Client: The target is an Immunity protein 35 domain-containing protein from Mycobacterium.

Target sequence: MNEMDLKSARMRAVEAINTLAEAERPGELMIVDSAIVETEEAWHFPYEAVAFVVHGDISAALAGNVPVKVPRDGSPITYEAPG

Starting minibinder sequence: GAEELRRLARKLEREERERKENPPRPAAIRRALLEAIEEAREVARKSGFEDLERLAEDSESRIRAGAEITSAEWLEYQWASLVAAIRFQLEASQ

A model of the two together, with the target as the first chain:
């Protein structure tokens, strides 16, 4: 059984960071796909400012922000580093 | 300047590769990350790269405030992000 696959978890994480971007005004955010971590309990989606990743704007970089945690069982999303 | 920063980028990239071949414990990665951040901050300060200096200062604060026990994967992402910032600064300096 597929409790929650990566694709679905990623869509939930995108919705979360879009909401965060609107509420906190950090500008457009994106998931850093190369740094996604799966644990036994959850998927962890690091995210970063599009201006930094795509356009090289160092001043836009989010320093040390914690990933979006999407629990595999469908529990509410939180922000937590894997480990 | 830029040459010093380029040397730092190469050093950090080499250390990342070496850790992949012989992964240390997360605590060792965290200590190395804090050292790398401090080194980047100092090079940026000496070279007048204000945005990079601020990024390094903010990164250090967030890492020190965070839990000492964190995943190796998240720490390596922070390392990669630092290297990317350095490389962007070098590109902007050309």
């Amino acid at each position: 059984m597929n409790e929650m696959d990566l694709k679905s978890a990623r869509m939930r994480a995108v919705e979360a960071i879009n909401t965060l971007a609107e509420a906190e005004r950090p500008g457009e955010l994106m998931i850093v796909d190369s740094a996604i971590v799966e644990t036994e309990e959850a998927w962890h989606f690091p995210y970063e400012a599009v201006a930094f990743v795509v356009h090289g704007d160092i001043s836009a970089a989010l320093a040390g922000n914690v990933p979006v945690k999407v629990p595999r069982d469908g529990s509410p999303i939180t922000y937590e580093a894997p480990g | 300047g830029a040459e010093e920063l380029r040397r730092l980028a190469r050093k950090l990239e080499r250390e990342e590769r070496e850790r992949k071949e012989n992964p240390p414990r997360p605590a060792a990665i965290r200590r190395a990350l804090l050292e790398a951040i401090e080194e980047a901050r100092e090079v940026a300060r000496k070279s007048g790269f204000e945005d990079l200096e601020r990024l390094a200062e903010d990164s250090e604060s967030r890492i020190r405030a965070g839990a000492e026990i964190t995943s190796a994967e998240w720490l390596e992402y922070q390392w990669a992000s630092l290297v990317a910032a350095i490389r962007f600064q070098l590109e902007a300096s050309q």

Consultant: All the structures and binding outcomes here are computed predictions rather than measurements.

Client: Take the starting binder as our template, the best design so far. Is complex formation with the target favoured or disfavoured by A85→Y?

Consultant: Strongly disfavoured, in the prediction. A85, on the binder's fourth helix, rests against the target's F52, and with tyrosine there the binder has no reliable placement. Alanine probably lets the helix approach F52 closely, leaving too little room for a bulky ring.

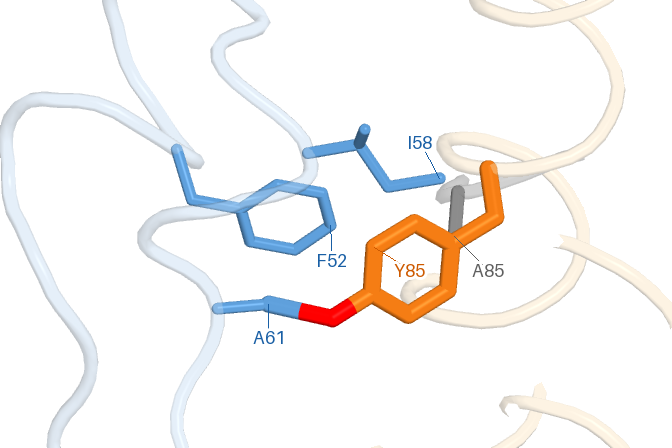
Close-up of A85→Y, with the old side chain in gray, the new one in orange and the target's F52, I58 and A61 in blue. Each close-up shows one of several predicted models, with close polar atoms joined by dashes; only those that persist from model to model count as bonds in the text.

Client: If the binder carried D51→Y, would its binding to the target get stronger?

Consultant: No, it is predicted to weaken sharply. D51, on the binder's third helix, lies against the target's I58 and S59. Tyrosine replaces a short acid with a large neutral ring, and no clear binding mode emerges. Either size or charge could be responsible.

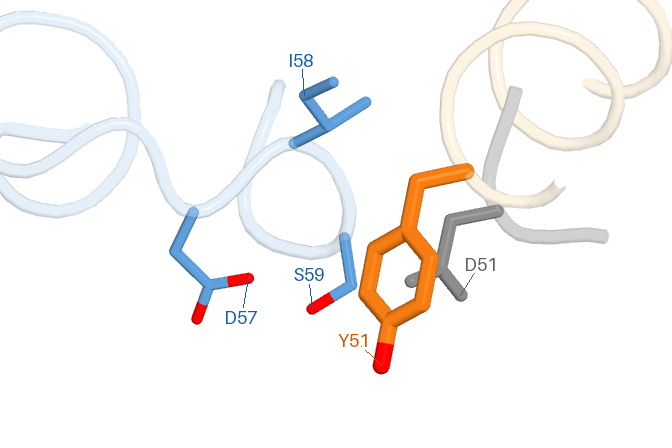
D51→Y beside the target's D57, I58 and S59.

Client: Does the L55→E variant show enhanced affinity over the template?

Consultant: No, predicted affinity is greatly diminished. The binder's L55, a turn further along the third helix, meets the target's I58 and A61, whereas the glutamate design finds no convincing fit. Both partners are nonpolar, so a carboxylate would presumably shed water without getting hydrogen bonds in return.

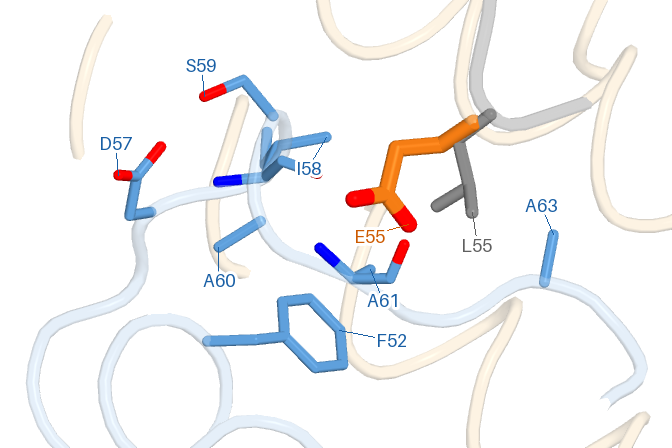
L55→E laid onto the template's pose, with target residues including F52, I58, A61 and A63.

Client: Would swapping the template for the F88→K variant improve our hit against the target?

Consultant: No, it is a large predicted setback. From the binder's fourth helix, F88 covers the target's F52, G56 and I58. With lysine, the arrangement of the complex becomes uncertain. A flexible, charged chain is probably a poor substitute for a flat ring on this greasy patch.

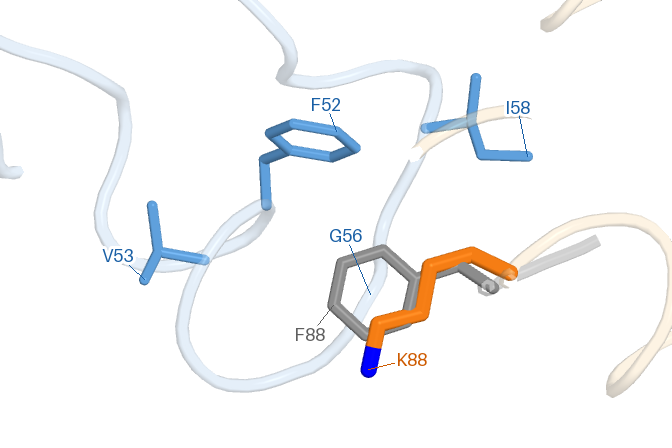
F88→K with the target's F52, V53, G56 and I58.

Client: Is complex formation favoured or disfavoured by D51→H?

Consultant: Heavily disfavoured, as modelled. Aspartate's contacts with the target's I58 and S59 give way to a complex too uncertain to interpret. Histidine is polar and smaller than tyrosine, but it is still a ring without negative charge, so polarity alone seems insufficient.

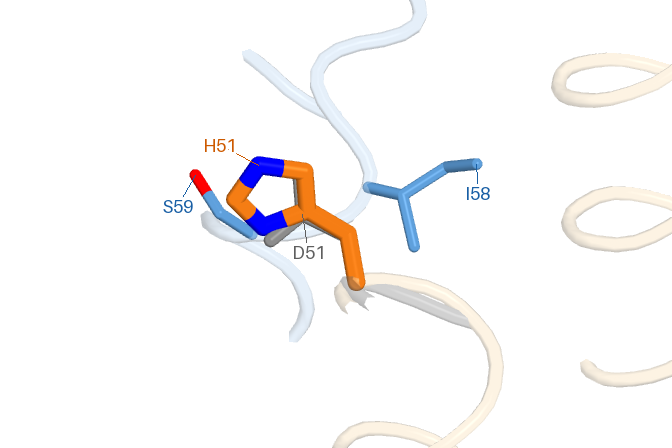
D51→H laid onto the template's pose, next to the target's I58 and S59.

Client: If the binder carried D51→N, would it bind more strongly?

Consultant: No, binding is expected to be much weaker. Asparagine is nearly the size of aspartate and could in principle fit beside the target's I58 and S59, yet this design has no dependable placement either. That points toward the carboxylate, since bulk can hardly explain this loss.

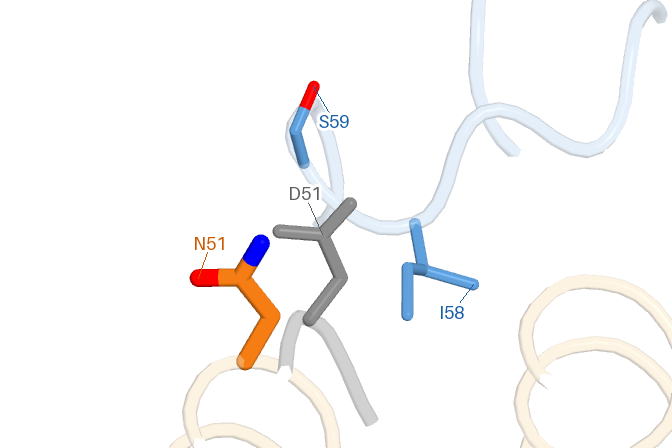
D51→N alongside the target's I58 and S59.

Client: Does the F88→M variant show higher affinity than the template?

Consultant: No, its computed affinity is far lower. Methionine keeps the position nonpolar, but no credible interface replaces the one in which phenylalanine meets the target's F52, G56 and I58. Together with the lysine design, this suggests that the patch needs the breadth and rigidity of a ring.

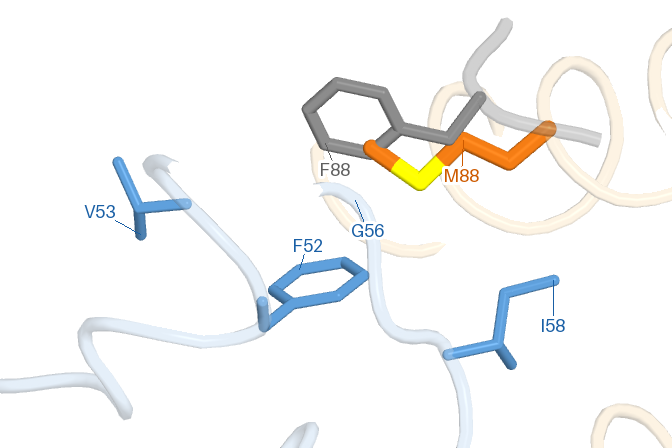
F88→M near the target's F52, V53, G56 and I58.

Client: Would moving from the template to the D51→L variant improve our hit?

Consultant: No, the prediction is a major setback. Leucine might seem a natural partner for the target's I58, which aspartate already touches, but the binder loses its defined position. All four replacements remove the negative charge, which may be what matters. The contacts do not explain why, as D51 has no salt bridge to the target.

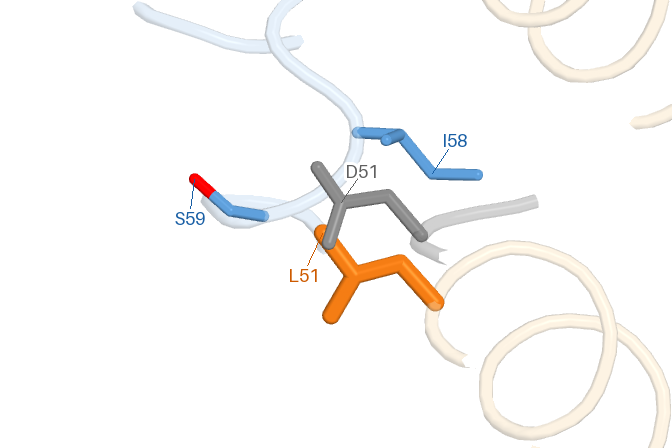
D51→L with the target's I58 and S59.

Client: Does Y77→A favour or disfavour formation of the complex?

Consultant: It is predicted to disfavour it severely. Y77, on the binder's fourth helix, reaches the target's V32, A35 and P46. The alanine design cannot be placed with any certainty, probably because a methyl group is too short to fill this second nonpolar patch.

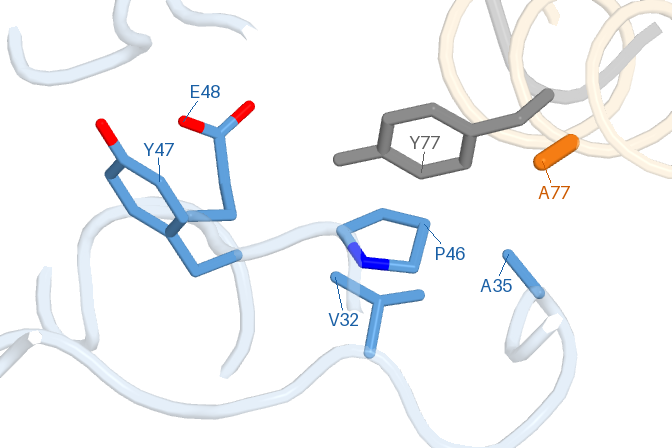
Y77→A among the target's V32, A35, P46, Y47 and E48.

Client: If the binder carried W74→I, would its hold on the target get stronger?

Consultant: No, modelled binding weakens greatly. W74, early in the binder's fourth helix, spans the target's loop residues G64, P67, A81 and P82. Isoleucine yields no trustworthy complex. A compact, branched side chain likely cannot bridge separate loops as the broad indole does.

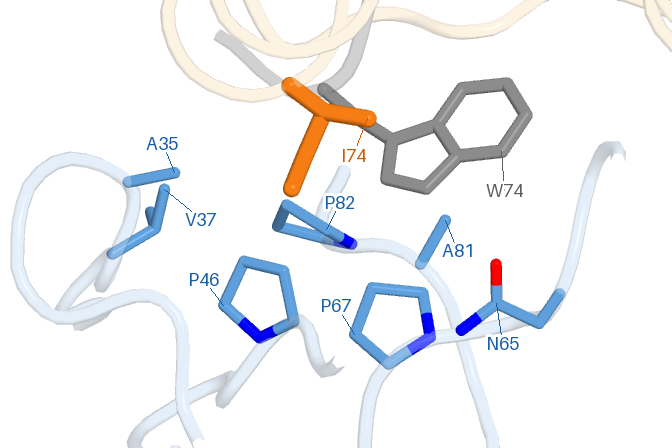
W74→I with target residues including N65, P67, A81 and P82.

Client: Does the L55→I variant show enhanced affinity over the template?

Consultant: No, it is much diminished in the prediction. Leucine sits against the target's I58 and A61, but its isomer leaves the binding mode unresolved. Since both glutamate and isoleucine fare badly, shape appears to count as well as greasiness. Isoleucine branches nearer the backbone, which may spoil the fit or suit the helix less well.

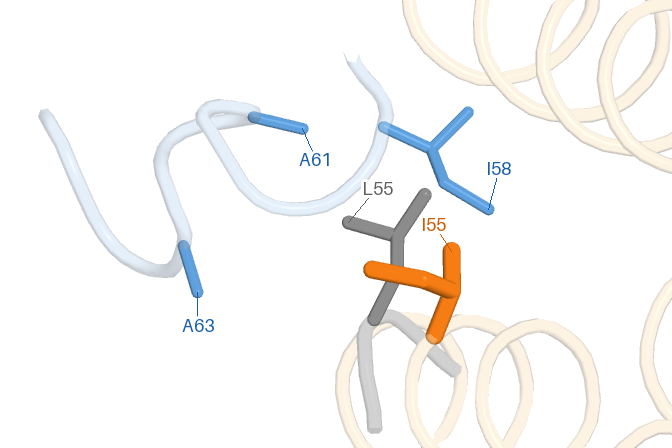
L55→I beside the target's I58, A61 and A63.

Client: Would swapping the template for the Y77→F variant improve our hit?

Consultant: Yes, it is a predicted improvement. Phenylalanine touches the same target residues as tyrosine, V32, A35 and P46, so the contacts alone do not account for the gain. Plausibly the ring does the useful work, while the hydroxyl is costly to bury in nonpolar surroundings. The template now carries F77.

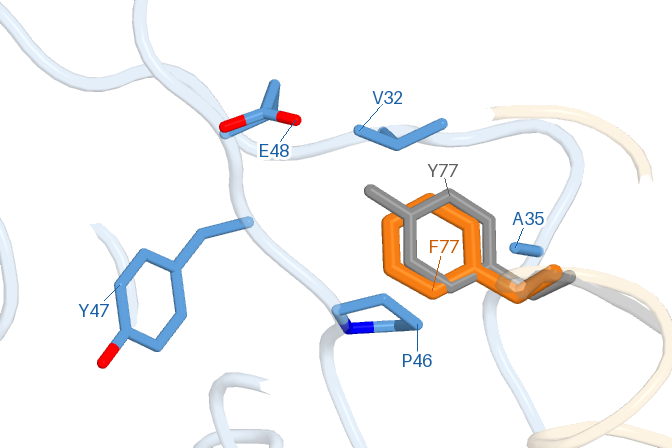
Y77→F among the target's V32, A35, P46, Y47 and E48.

Client: Is complex formation favoured or disfavoured by Q78→E?

Consultant: Disfavoured by a wide margin, as computed. In the template, Q78 on the fourth helix hydrogen-bonds to the backbone of the target's G64. With glutamate, no well-defined complex appears. Glutamine's amide can donate a hydrogen bond to a backbone carbonyl and a carboxylate cannot, so the change may both break that bond and bury a charge.

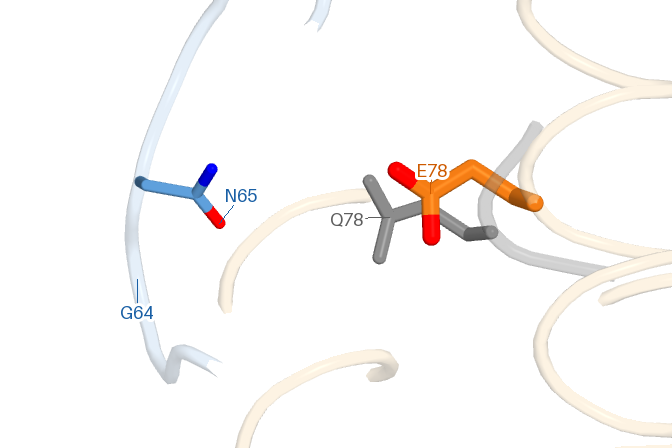
Q78→E next to the target's G64 and N65.

Client: If the binder carried R62→A, would its binding get stronger?

Consultant: Yes, it is predicted to get much stronger. R62, on the binder's third helix, touches the target's A63 and G64 and hydrogen-bonds to the A63 backbone, but it also lies near the target's positively charged R25. Alanine keeps only the packing against A63. Relief from charge repulsion may outweigh the lost hydrogen bond.

Elsewhere, the binder's E73 gains contact with the target's P82 and the binder's A84 with the target's F52, while the binder's W74 loses the target's P67. This suggests the binder settles a little differently. A62 joins F77 in the template.

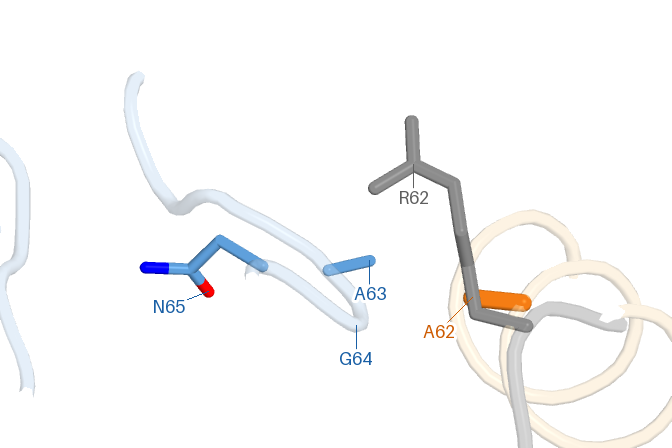
R62→A with the target's A63, G64 and N65.

Client: Does the F88→W variant show enhanced affinity over the template?

Consultant: No, predicted affinity is comparable. Tryptophan retains phenylalanine's contacts with the target's F52, G56 and I58, reaches its H55 and hydrogen-bonds to the F52 backbone. The additions bring no clear benefit. Set against lysine and methionine on the starting template, this fits a preference for an aromatic ring. The template keeps F88.

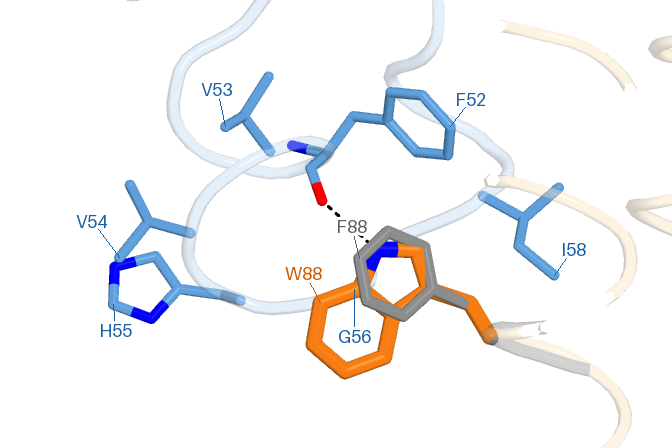
F88→W with target residues including F52, H55, G56 and I58.

Client: Would replacing the template with the F77→L variant improve our hit?

Consultant: No, it is a modelled setback. Of the ring's target partners, leucine keeps P46 and loses V32 and A35. The binder's E73 and A84 also lose the target's P82 and F52, respectively, although its W74 regains the target's P67. Leucine is suitably nonpolar but seems too short to cover the patch.

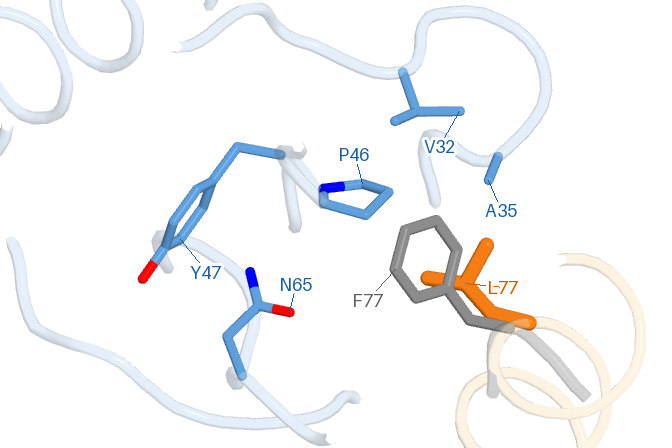
F77→L near the target's V32, A35, P46, Y47 and N65.

Client: Is complex formation favoured or disfavoured by G66→K?

Consultant: Favoured, according to the prediction. The binder's G66, in the loop between its third and fourth helices, makes no lasting contact with the target. Lysine there lies against the target's V66. Valine is uncharged, so the gain probably comes from lysine's hydrocarbon stem, and replacing glycine may also steady the loop. K66 is carried into the template.

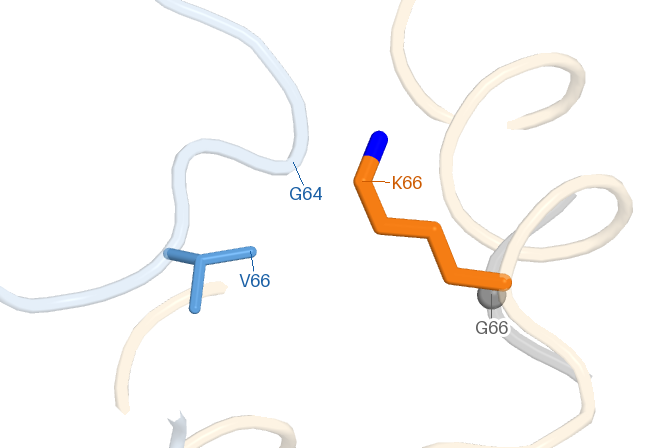
G66→K beside the target's G64 and V66.

Client: If the binder carried F77→M, would its binding to the target get stronger?

Consultant: No, it is expected to weaken. Methionine keeps the target's P46 and reaches its P67, but gives up V32 and A35, and the binder's Q78 no longer nestles against the target's G64. Leucine loses the same two partners, which suggests that the ring's reach to V32 and A35 is what counts. F77 stays.

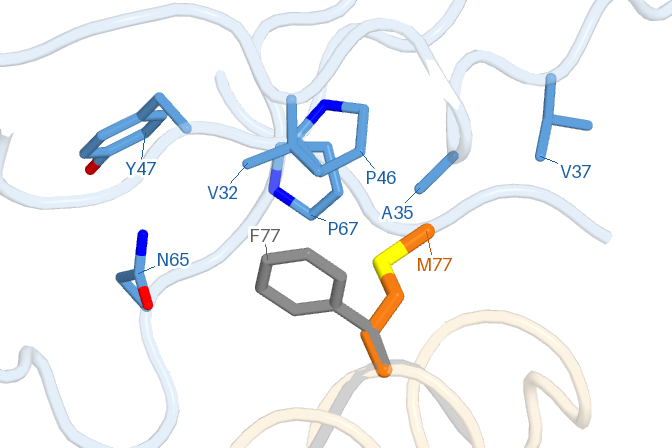
F77→M with target residues including V32, A35, P46 and P67.

Client: Which design ranks highest overall?

Consultant: The one combining Y77→F, R62→A and G66→K. Its predicted binding is far better than that of the starting binder, and its interface is modelled with confidence.

Its sequence is: GAEELRRLARKLEREERERKENPPRPAAIRRALLEAIEEAREVARKSGFEDLERLAEDSESAIRAKAEITSAEWLEFQWASLVAAIRFQLEASQ

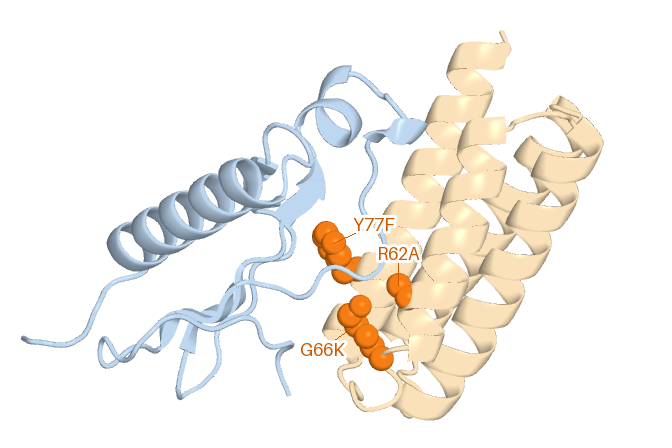
The whole final complex, with the target in pale blue, the binder in pale orange and the side chains that differ from the start as orange spheres.

Client: What does this target want from a binder?

Consultant: The predictions favour aromatic side chains along the binder's fourth helix. Phenylalanine at 77 suits the target's V32, A35 and P46 better than tyrosine, leucine or methionine does. Tryptophan at 74 meets the target's G64 and A81 and, in the final design, hydrogen-bonds to its N65 backbone. Phenylalanine or tryptophan at 88 covers the target's F52, G56 and I58.

Around those rings, they favour a small alanine at binder position 85, leucine at 55, aspartate at 51 and glutamine at 78 for its hydrogen bond to the target's backbone. Position 62 does better with a small, neutral alanine, and position 66 with a lysine that reaches the target's V66.

They argue against positive charge near the target's R25 and, on the binder, against acids at 55 or 78, bulk at 85 and losing the ring at 74, 77 or 88. Even close substitutes call for care, since D51→N and L55→I each carry a large predicted cost.